# A minibinder for YecD, swap by swap

The surface we are looking at belongs to YecD, a bacterial protein of the isochorismatase family. The binder covers a short stretch of helix, a long loop rich in proline, glycine and alanine, and a neighbouring patch of leucine, isoleucine and methionine. Structures and binding effects alike are computed here, not measured.

The target: MALTTLDAKTALVVIDLQQGIVALPTAHPTSEVVKRSVDLINAFRRHGLPVVLVNVAGGAPGRAEQSRPAGDFPAGFADLVPELNQQPSDHLVTKRTWGAFTNTDLEAYLRKQGVTQVVLVGVATSIGVESTARFAQELGFNITFAVDAMTDMNADAHTNSVTRIFPRLGETGSTQDVLDLLETSRA

The starting binder, 63 residues long: MTDEERRERRRRRRREEREYIEFMKRLAKKNGDTYSDDDVTDFAVWILAQLNGDDDVELLRER

In silico complex, binder last:
Amino acid sequence: MALTTLDAKTALVVIDLQQGIVALPTAHPTSEVVKRSVDLINAFRRHGLPVVLVNVAGGAPGRAEQSRPAGDFPAGFADLVPELNQQPSDHLVTKRTWGAFTNTDLEAYLRKQGVTQVVLVGVATSIGVESTARFAQELGFNITFAVDAMTDMNADAHTNSVTRIFPRLGETGSTQDVLDLLETSRA
Amino acid sequence: MTDEERRERRRRRRREEREYIEFMKRLAKKNGDTYSDDDVTDFAVWILAQLNGDDDVELLRER
């Protein structure tokens, strides 16, 4: 893992730290993912950098082998966990697909803010985090992954994303690596 | 990993999945949802299957 750079205009994008997802039986405790994500959220706010909080409120409409039940998710499923302490300065994105860019205002928001880099955290590593990362790469963003601030229900899927995919999309590091680089790059 | 360690991991996973289903029922009820417990269970099972990439949807329902 080798973090080299946080761009002057970098945004934190927090994937799906919501009631119905943080309760899932994951490979790593979601409480630690939330705690580390909150550390990053607070640091980004302190430095006046954009924080994007993403939730998922649906799924893609196409056929799949695993049939989605009809209707909306049960009430409360999409509610962000209170630990994120959402602020008026945060940008909220609700997605209805794996990735956060598809049919949302995320790209337009990031471009308006002059953002050239995204830092990704959240759940699930191989699903919403990876899908968002793949689209971000195709859209020309630099990408940094705080890999200890993400998890998956499948440990092998998490490891595959972190070791085989993410290094080809951007740079990987720990939450502390990002916090340290944030401080030194703004000094 | 031994066969016994694999069996224990599966038992723990199944327990955790059952706990998630019960959590979802409580969450929906707390928030005033009109879905039946069976409807909420269908969503919870689907969510578990999506994140596992799980071929075992029918096994999740048995839990």
């Amino acid at each position: 893992m080798a973090l080299t750079t946080l761009d002057a205009k970098t945004a934190l994008v927090v994937i799906d730290l919501q009631q119905g997802i943080v309760a899932l039986p994951t490979a790593h405790p979601t409480s630690e993912v939330v705690k580390r994500s909150v550390d990053l959220i607070n640091a980004f706010r302190r430095h006046g950098l954009p924080v994007v909080l993403v939730n998922v409120a649906g799924g893609a409409p196409g056929r799949a082998e695993q049939s989605r039940p009809a209707g909306d998710f049960p009430a409360g499923f999409a509610d962000l966990v209170p630990e994120l302490n959402q602020q008026p300065s945060d940008h909220l994105v609700t997605k209805r697909t794996w990735g956060a860019f598809t049919n949302t205002d995320l790209e337009a928001y990031l471009r308006k803010q002059g953002v050239t880099q995204v830092v990704l955290v959240g759940v699930a590593t191989s699903i919403g985090v990876e899908s968002t990362a793949r689209f971000a790469q195709e859209l020309g963003f630099n990408i940094t992954f705080a890999v200890d601030a993400m998890t998956d229900m499948n440990a092998d899927a998490h490891t595959n994303s972190v070791t085989r995919i993410f290094p080809r999309l951007g740079e990987t590091g720990s939450t502390q690596d990002v916090l340290d680089l944030l401080e030194t790059s703004r000094a | 990993m031994t066969d016994e360690e694999r069996r224990e991991r599966r038992r723990r996973r199944r327990r955790e999945e059952r706990e998630y289903i019960e959590f979802m029922k409580r969450l929906a009820k707390k928030n005033g949802d009109t879905y039946s417990d069976d409807d909420v269970t269908d969503f919870a099972v689907w969510i578990l299957a999506q994140l596992n990439g799980d071929d075992d949807v029918e096994l999740l329902r048995e839990r």

The binder's first helix runs past target Gln19 to Pro25 and reaches Pro74 to Phe77. A connecting loop sits beside target Asp72 to Ala75. The second helix lays Phe43 and Trp46 along the target's long loop, with Leu48 and Leu51 near target Met153.

At each step we swap one or more binder residues and compare the result with the parent, the best design so far.

## Glu16Arg + Asn31His + Tyr35Gln + Asp54Asn

We make four swaps together, and the predicted hold on the target is neither tighter nor looser. Binder Arg16 adds a hydrogen bond to the backbone of target Thr26, and His31 adds one to target Asp79. Gln35 keeps the tyrosine's bond to the target Asp72 backbone but gives up Pro74, while Asn54 only grazes target Gln66. Gains and losses may cancel, or each may be small. We keep the parent.

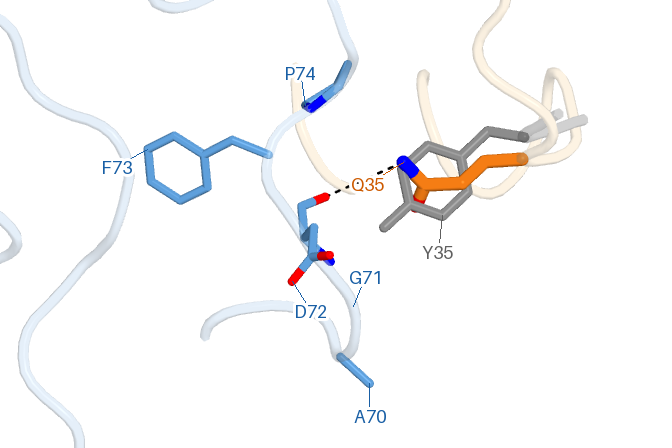
Tyr35Gln beside target Ala70 to Pro74, with the old side chain in gray, the new one in orange and target residues in blue. These views use one predicted model apiece and draw its polar contacts as dashes; only those that persist from model to model count as bonds in the text.

## Asp33Val

For the Asp33Val variant, we'd expect weaker binding than the parent's. The binder's aspartate rests against target Pro74 and Ala75 and hydrogen-bonds to the Ala75 backbone. Valine has no polar side-chain atoms and keeps only a touch on Ala75. Nearby, binder Tyr35 loses its bond to target Asp72, so the aspartate probably helps position the whole connecting loop.

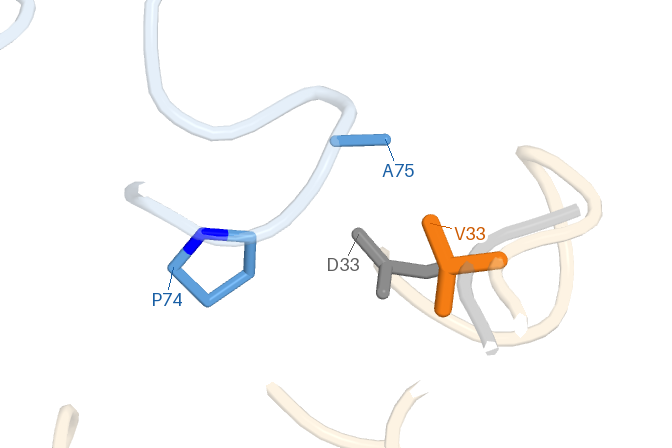
Asp33Val beside target Pro74 and Ala75.

## Glu16Arg

On its own, Glu16Arg has no appreciable effect on predicted binding. Both side chains lie against target Pro25, and this time no bond to Thr26 appears. Reversing the charge makes little difference, perhaps because the proline mainly meets the carbon stem that both residues have.

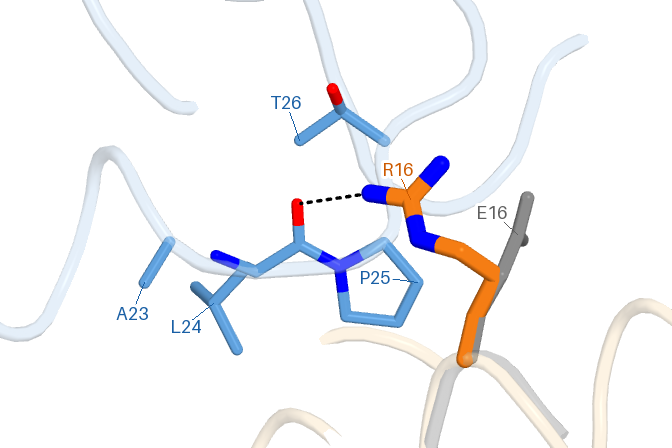
Glu16Arg with target Ala23 to Thr26.

## Phe43Leu

Phe43Leu is predicted to be unfavorable for binding. The binder's phenylalanine spans five target residues: Pro69, Gly71, Asp72, Phe73 and Pro74. Leucine reaches only Pro69 and Phe73, and a few new contacts from the first helix do not make up the difference. Leucine is hydrophobic too, so the likely issue is shape: a broad, flat ring covers more of this loop than a branched chain can.

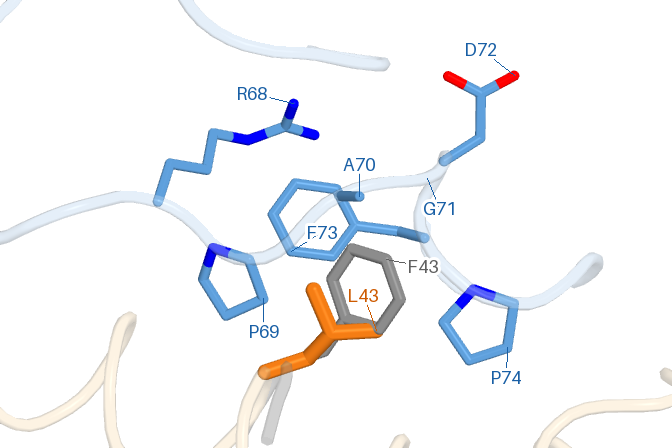
Phe43Leu against target Arg68 to Pro74.

## Tyr20Met + Phe43Tyr + Leu51Phe + Val57Met

Against the parent, this variant loses heavily on predicted affinity. Binder Met20 still meets target Ala23 and Leu24 but lacks the tyrosine's hydrogen bond to the Gly20 backbone. Tyr43 adds backbone hydrogen bonds along target Pro69 to Asp72, Phe51 additionally reaches Ala124, and Met57 makes no lasting contact.

Notice that the new bonds do not rescue the design. The missing hydroxyl at position 20 is one suspect, as is the cost of burying a new one at 43, but we cannot separate the four swaps.

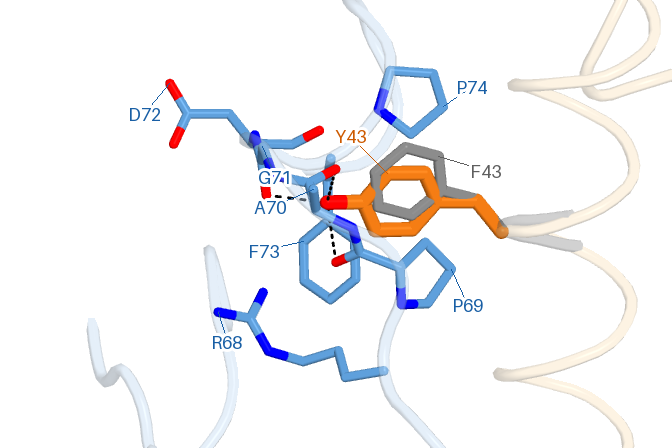
Phe43Tyr against target Arg68 to Pro74.

## Tyr20Phe + Asp33Pro + Tyr35Phe + Leu48Ala

This combination is probably a much worse binder. It removes three hydrogen bonds to the target backbone, from binder position 20 to Gly20, from 33 to Ala75 and from 35 to Asp72. Both new phenylalanines still touch the target, but Pro33 does not, and Ala48 is too short to reach target Pro25 and Met153. Any of these losses could contribute.

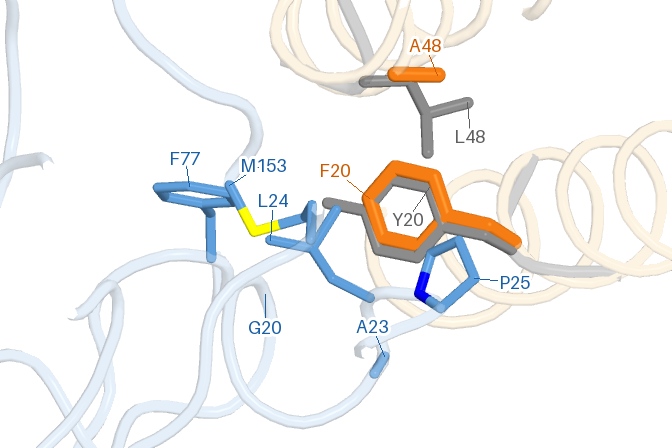
Tyr20Phe and Leu48Ala among target Gly20, Ala23, Leu24, Pro25, Phe77 and Met153.

## Ala49Gly

With Ala49Gly, the modelled grip on the target stays about the same. Binder Ala49 hydrogen-bonds through its backbone to target Gln66, whereas glycine only brushes that residue. Neither the bond nor the methyl group seems to carry much weight.

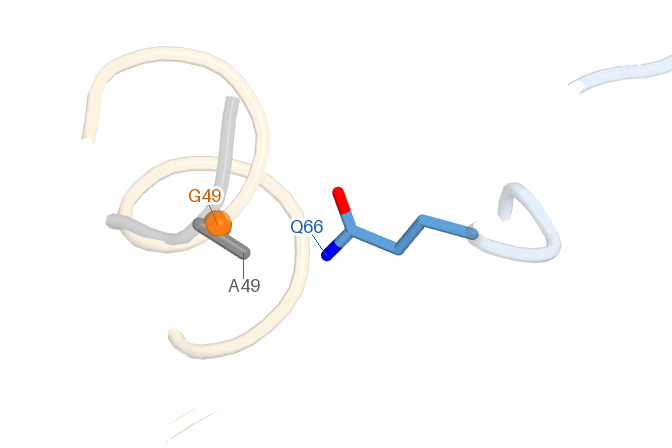
Ala49Gly next to target Gln66.

## Arg13Met + Glu17Ser + Gln50Arg + Leu51Tyr

For this variant, we'd expect binding on par with the parent's. Binder Met13 settles against target Pro25, while Ser17 and Arg50 remain as marginal as the residues they replace. Tyr51 keeps the leucine's contacts with target Leu24, Ile127 and Met153 and adds Ile21 and Ala124. There seems to be room for a ring here, though the set brings no net gain.

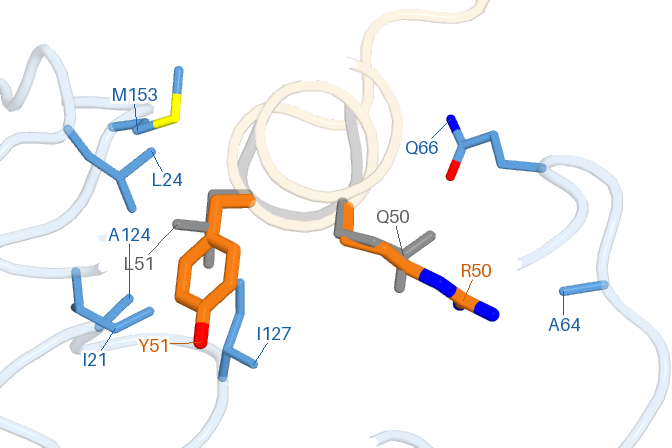
Leu51Tyr and Gln50Arg among target Ile21, Leu24, Ala64, Gln66, Ala124, Ile127 and Met153.

## Trp46Asp

Trp46Asp leaves predicted binding essentially unchanged. The binder's tryptophan touches target Gln66, Arg68, Pro69 and Phe73 and hydrogen-bonds to the Gln66 backbone. Aspartate keeps only Arg68 and Pro69. A negative charge near the arginine might compensate, but no salt bridge appears, and the contacts do not really explain the tie.

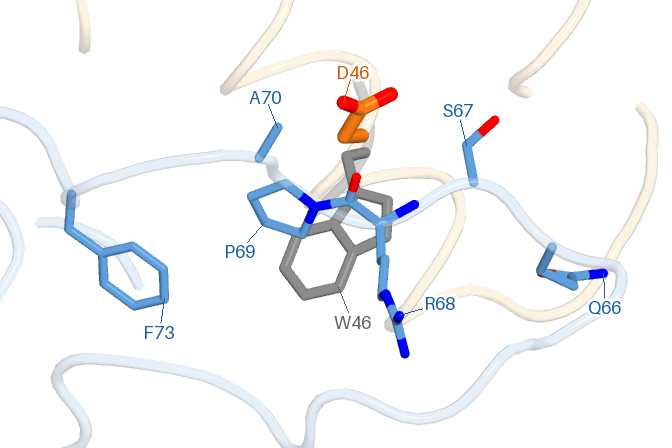
Trp46Asp beside target Gln66 to Ala70 and Phe73.

## Phe23Tyr + Phe43Asn + Gly53Arg + Asp55Ser

Together, these swaps come out strongly unfavorable in the prediction. Binder Tyr23 gains a hydrogen bond to the target Gln19 backbone, Arg53 forms a salt bridge with target Glu65, and Ser55 drifts out of contact. Small, polar Asn43 retains only target Phe73. Given what leucine does at 43, losing the ring is a plausible cause, although the other swaps may share the blame.

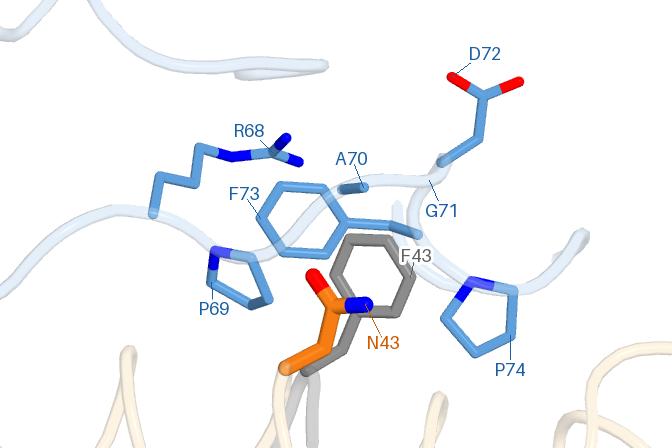
Phe43Asn against target Arg68 to Pro74.

## Glu17Met + Tyr20Phe + Leu27Ile + Ala28Leu

This variant falls far behind the parent on predicted affinity. Binder Phe20 picks up target Pro25 but cannot bond to the Gly20 backbone. Met17 stays clear of the target, and Ile27 keeps the leucine's partners. The larger Leu28 meets target Pro74, while binder Met24 and Asn31 lose contacts in that region, which may reflect crowding. Once again a large drop accompanies the loss of Tyr20, and once again other swaps come with it.

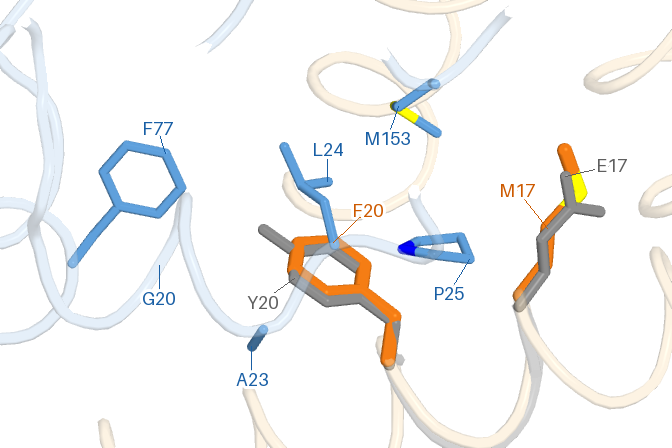
Tyr20Phe and Glu17Met near target Gly20, Ala23, Leu24, Pro25, Phe77 and Met153.

## Tyr35Leu

Tyr35Leu is probably a neutral change for binding. Leucine gives up the hydrogen bond to the target Asp72 backbone and stays against Pro74. That bond looks dispensable, which suggests that losing it is not, by itself, the reason Asp33Val falls short.

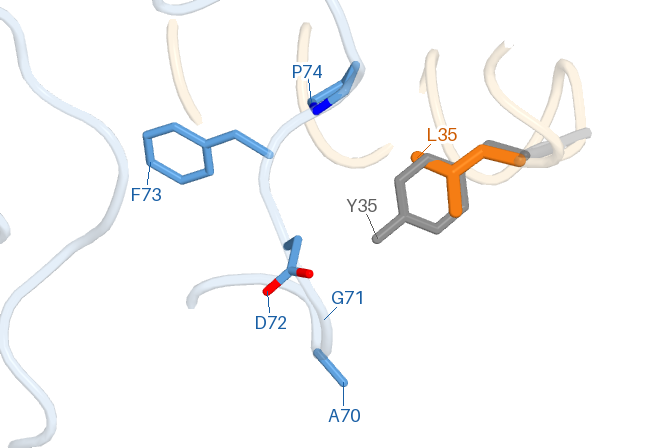
Tyr35Leu beside target Ala70 to Pro74.

## Glu16Arg + Ile47Leu + Leu48Met + Asn52Ser

With these four swaps, the predicted hold on the target is tighter. Binder Arg16 bonds to the target Thr26 backbone. Leu47 keeps target Leu24 and Phe77 but leaves Phe73, and flexible Met48 meets Pro25 and Met153, as leucine does. Where Asn52 only skims the surface, Ser52 rests on target Met153 and bonds through its backbone to Asn154.

Since Glu16Arg alone is neutral, a better fit of the second helix is a reasonable guess, but no single swap can claim the credit. We carry all four forward as the new parent.

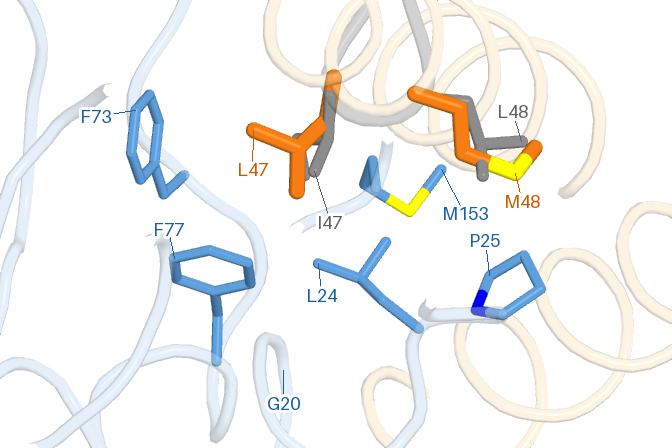
Ile47Leu and Leu48Met among target Gly20, Leu24, Pro25, Phe73, Phe77 and Met153.

## Tyr35Leu

For Tyr35Leu in the new parent, we'd expect binding to stay about level. The binder loses both its hydrogen bond and its packing with target Asp72, and keeps Pro74. Two backgrounds now agree that this position can do without tyrosine. The parent is unchanged.

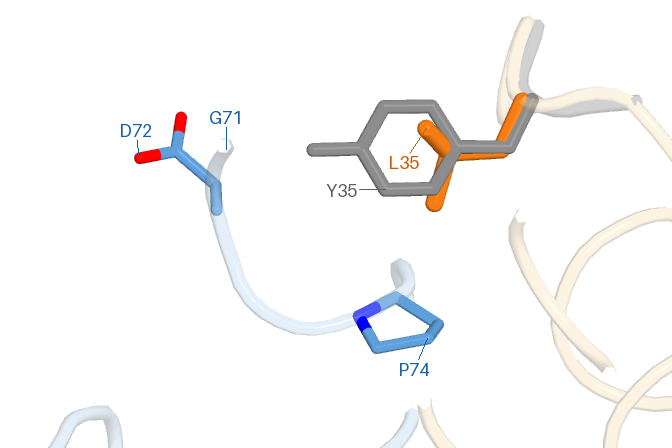
Tyr35Leu beside target Gly71, Asp72 and Pro74.

## Glu58Leu

Glu58Leu improves predicted binding. Position 58 lies in the binder's third helix, and neither residue makes sustained contact with the target, so the contacts offer no explanation. Leucine might steady the binder's fold, or removing a negative charge might help, but both ideas are conjecture. Leu58 joins the parent.

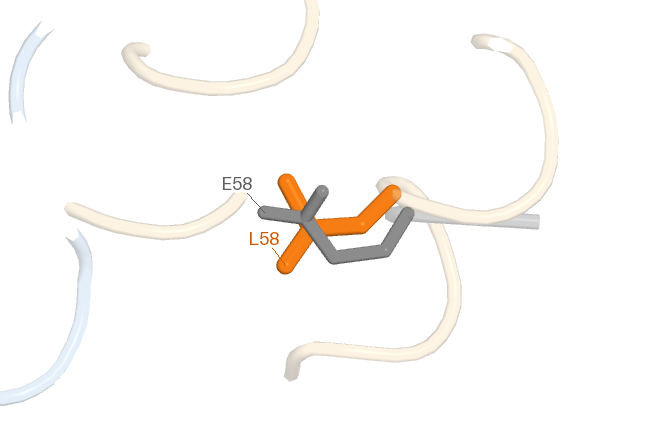
Glu58Leu, with no target residue close enough to be drawn.

## Asn31Lys

Asn31Lys is modelled as having little effect on binding. The binder's lysine keeps target Ala75 and Gly76 and adds a salt bridge to Asp79, while binder Leu27 loses target Gln19. Salt bridges at a surface often earn little because water already serves both charges well, and that may apply here. We keep Asn31.

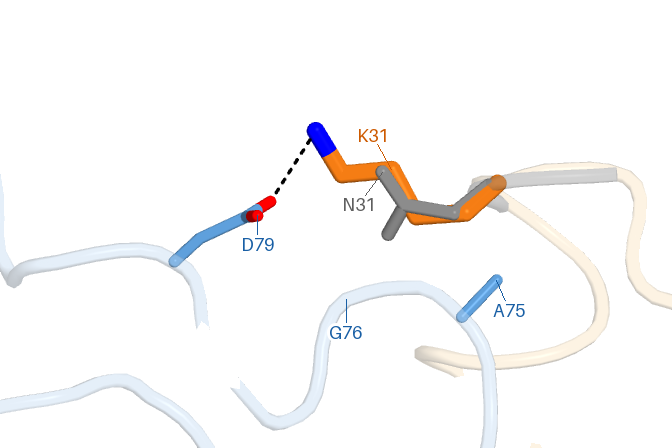
Asn31Lys with target Ala75, Gly76 and Asp79.

## Met48Phe

Against the parent, Met48Phe loses by a wide margin on predicted affinity. The ring keeps target Pro25 and Met153 and even adds Leu24. Elsewhere, though, binder Tyr20 loses target Pro25, Phe23 loses Gln19, and Tyr35 no longer lies against Asp72. A rigid ring probably pushes the binder out of position where leucine or methionine can fit.

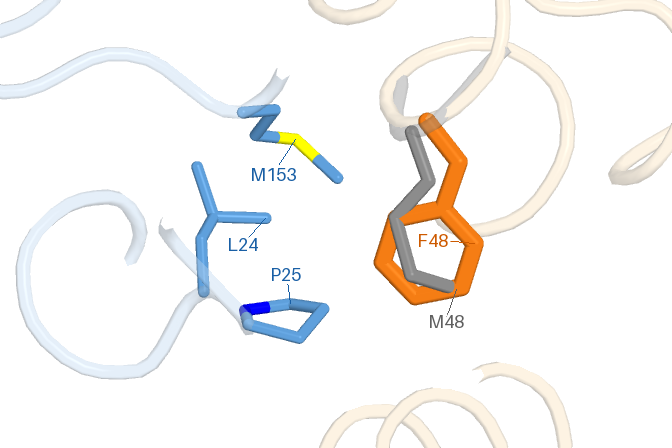
Met48Phe among target Leu24, Pro25 and Met153.

## Leu27Trp

Leu27Trp probably makes neither a better nor a worse binder. Like leucine, the tryptophan lies against target Gln19 and Gly76, and it adds a hydrogen bond to the Gly76 backbone. The site appears to accept the bulk without rewarding it, so Leu27 stays.

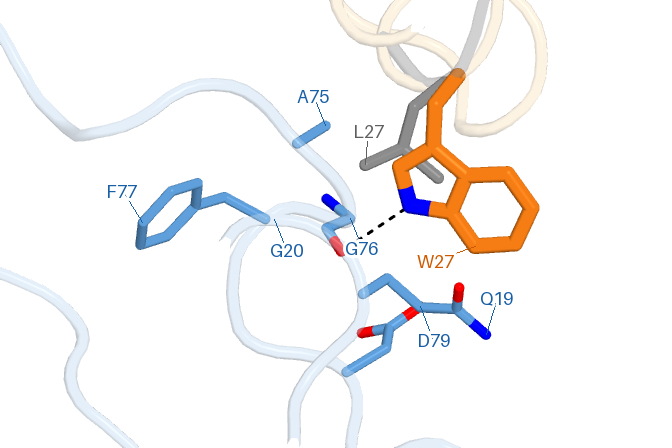
Leu27Trp among target Gln19, Gly20, Ala75, Gly76, Phe77 and Asp79.

## The best design

The best design carries Glu16Arg + Ile47Leu + Leu48Met + Asn52Ser + Glu58Leu. It is predicted to bind better than the starting design, and its interface is modelled with confidence.

Its sequence: MTDEERRERRRRRRRREREYIEFMKRLAKKNGDTYSDDDVTDFAVWLMAQLSGDDDVLLLRER

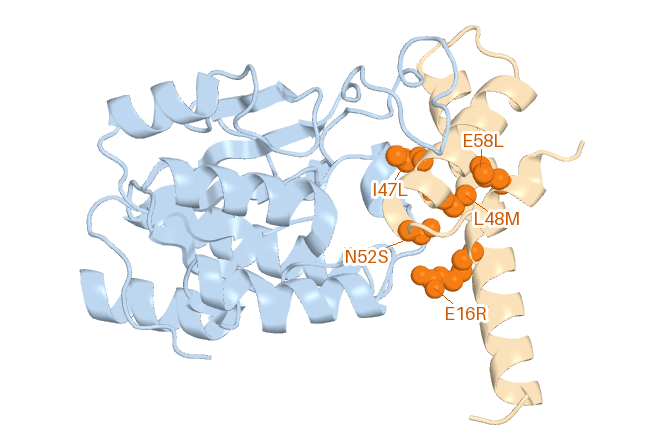
The whole final complex, with the target in pale blue, the binder in pale orange and the side chains that differ from the start as orange spheres.

## What YecD wants from a binder

The clearest preferences come from single swaps. The predictions favor phenylalanine at binder position 43, spread against target Phe73 and Pro74, and aspartate at 33, bonded to the target Ala75 backbone. At 48, between target Pro25 and Met153, they favor a medium-sized, flexible hydrophobic chain such as methionine. They also prefer leucine to glutamate at 58, away from the interface.

They appear to favor tyrosine at 20, bonded to the target Gly20 backbone, although it is only ever replaced alongside other swaps. Arg16, Leu47, Met48 and Ser52 are favored as a set. Binder positions 27, 31, 35, 46 and 49 each tolerate the single swap tried there.

The predictions argue against a smaller side chain at 43, valine at 33, a phenylalanine ring at 48 and, less certainly, losing the hydroxyl at 20. Extra hydrogen bonds and salt bridges do not reliably help. What the predictions favor on this surface is well-fitted hydrophobic side chains, supported by a few specific bonds to the target's backbone.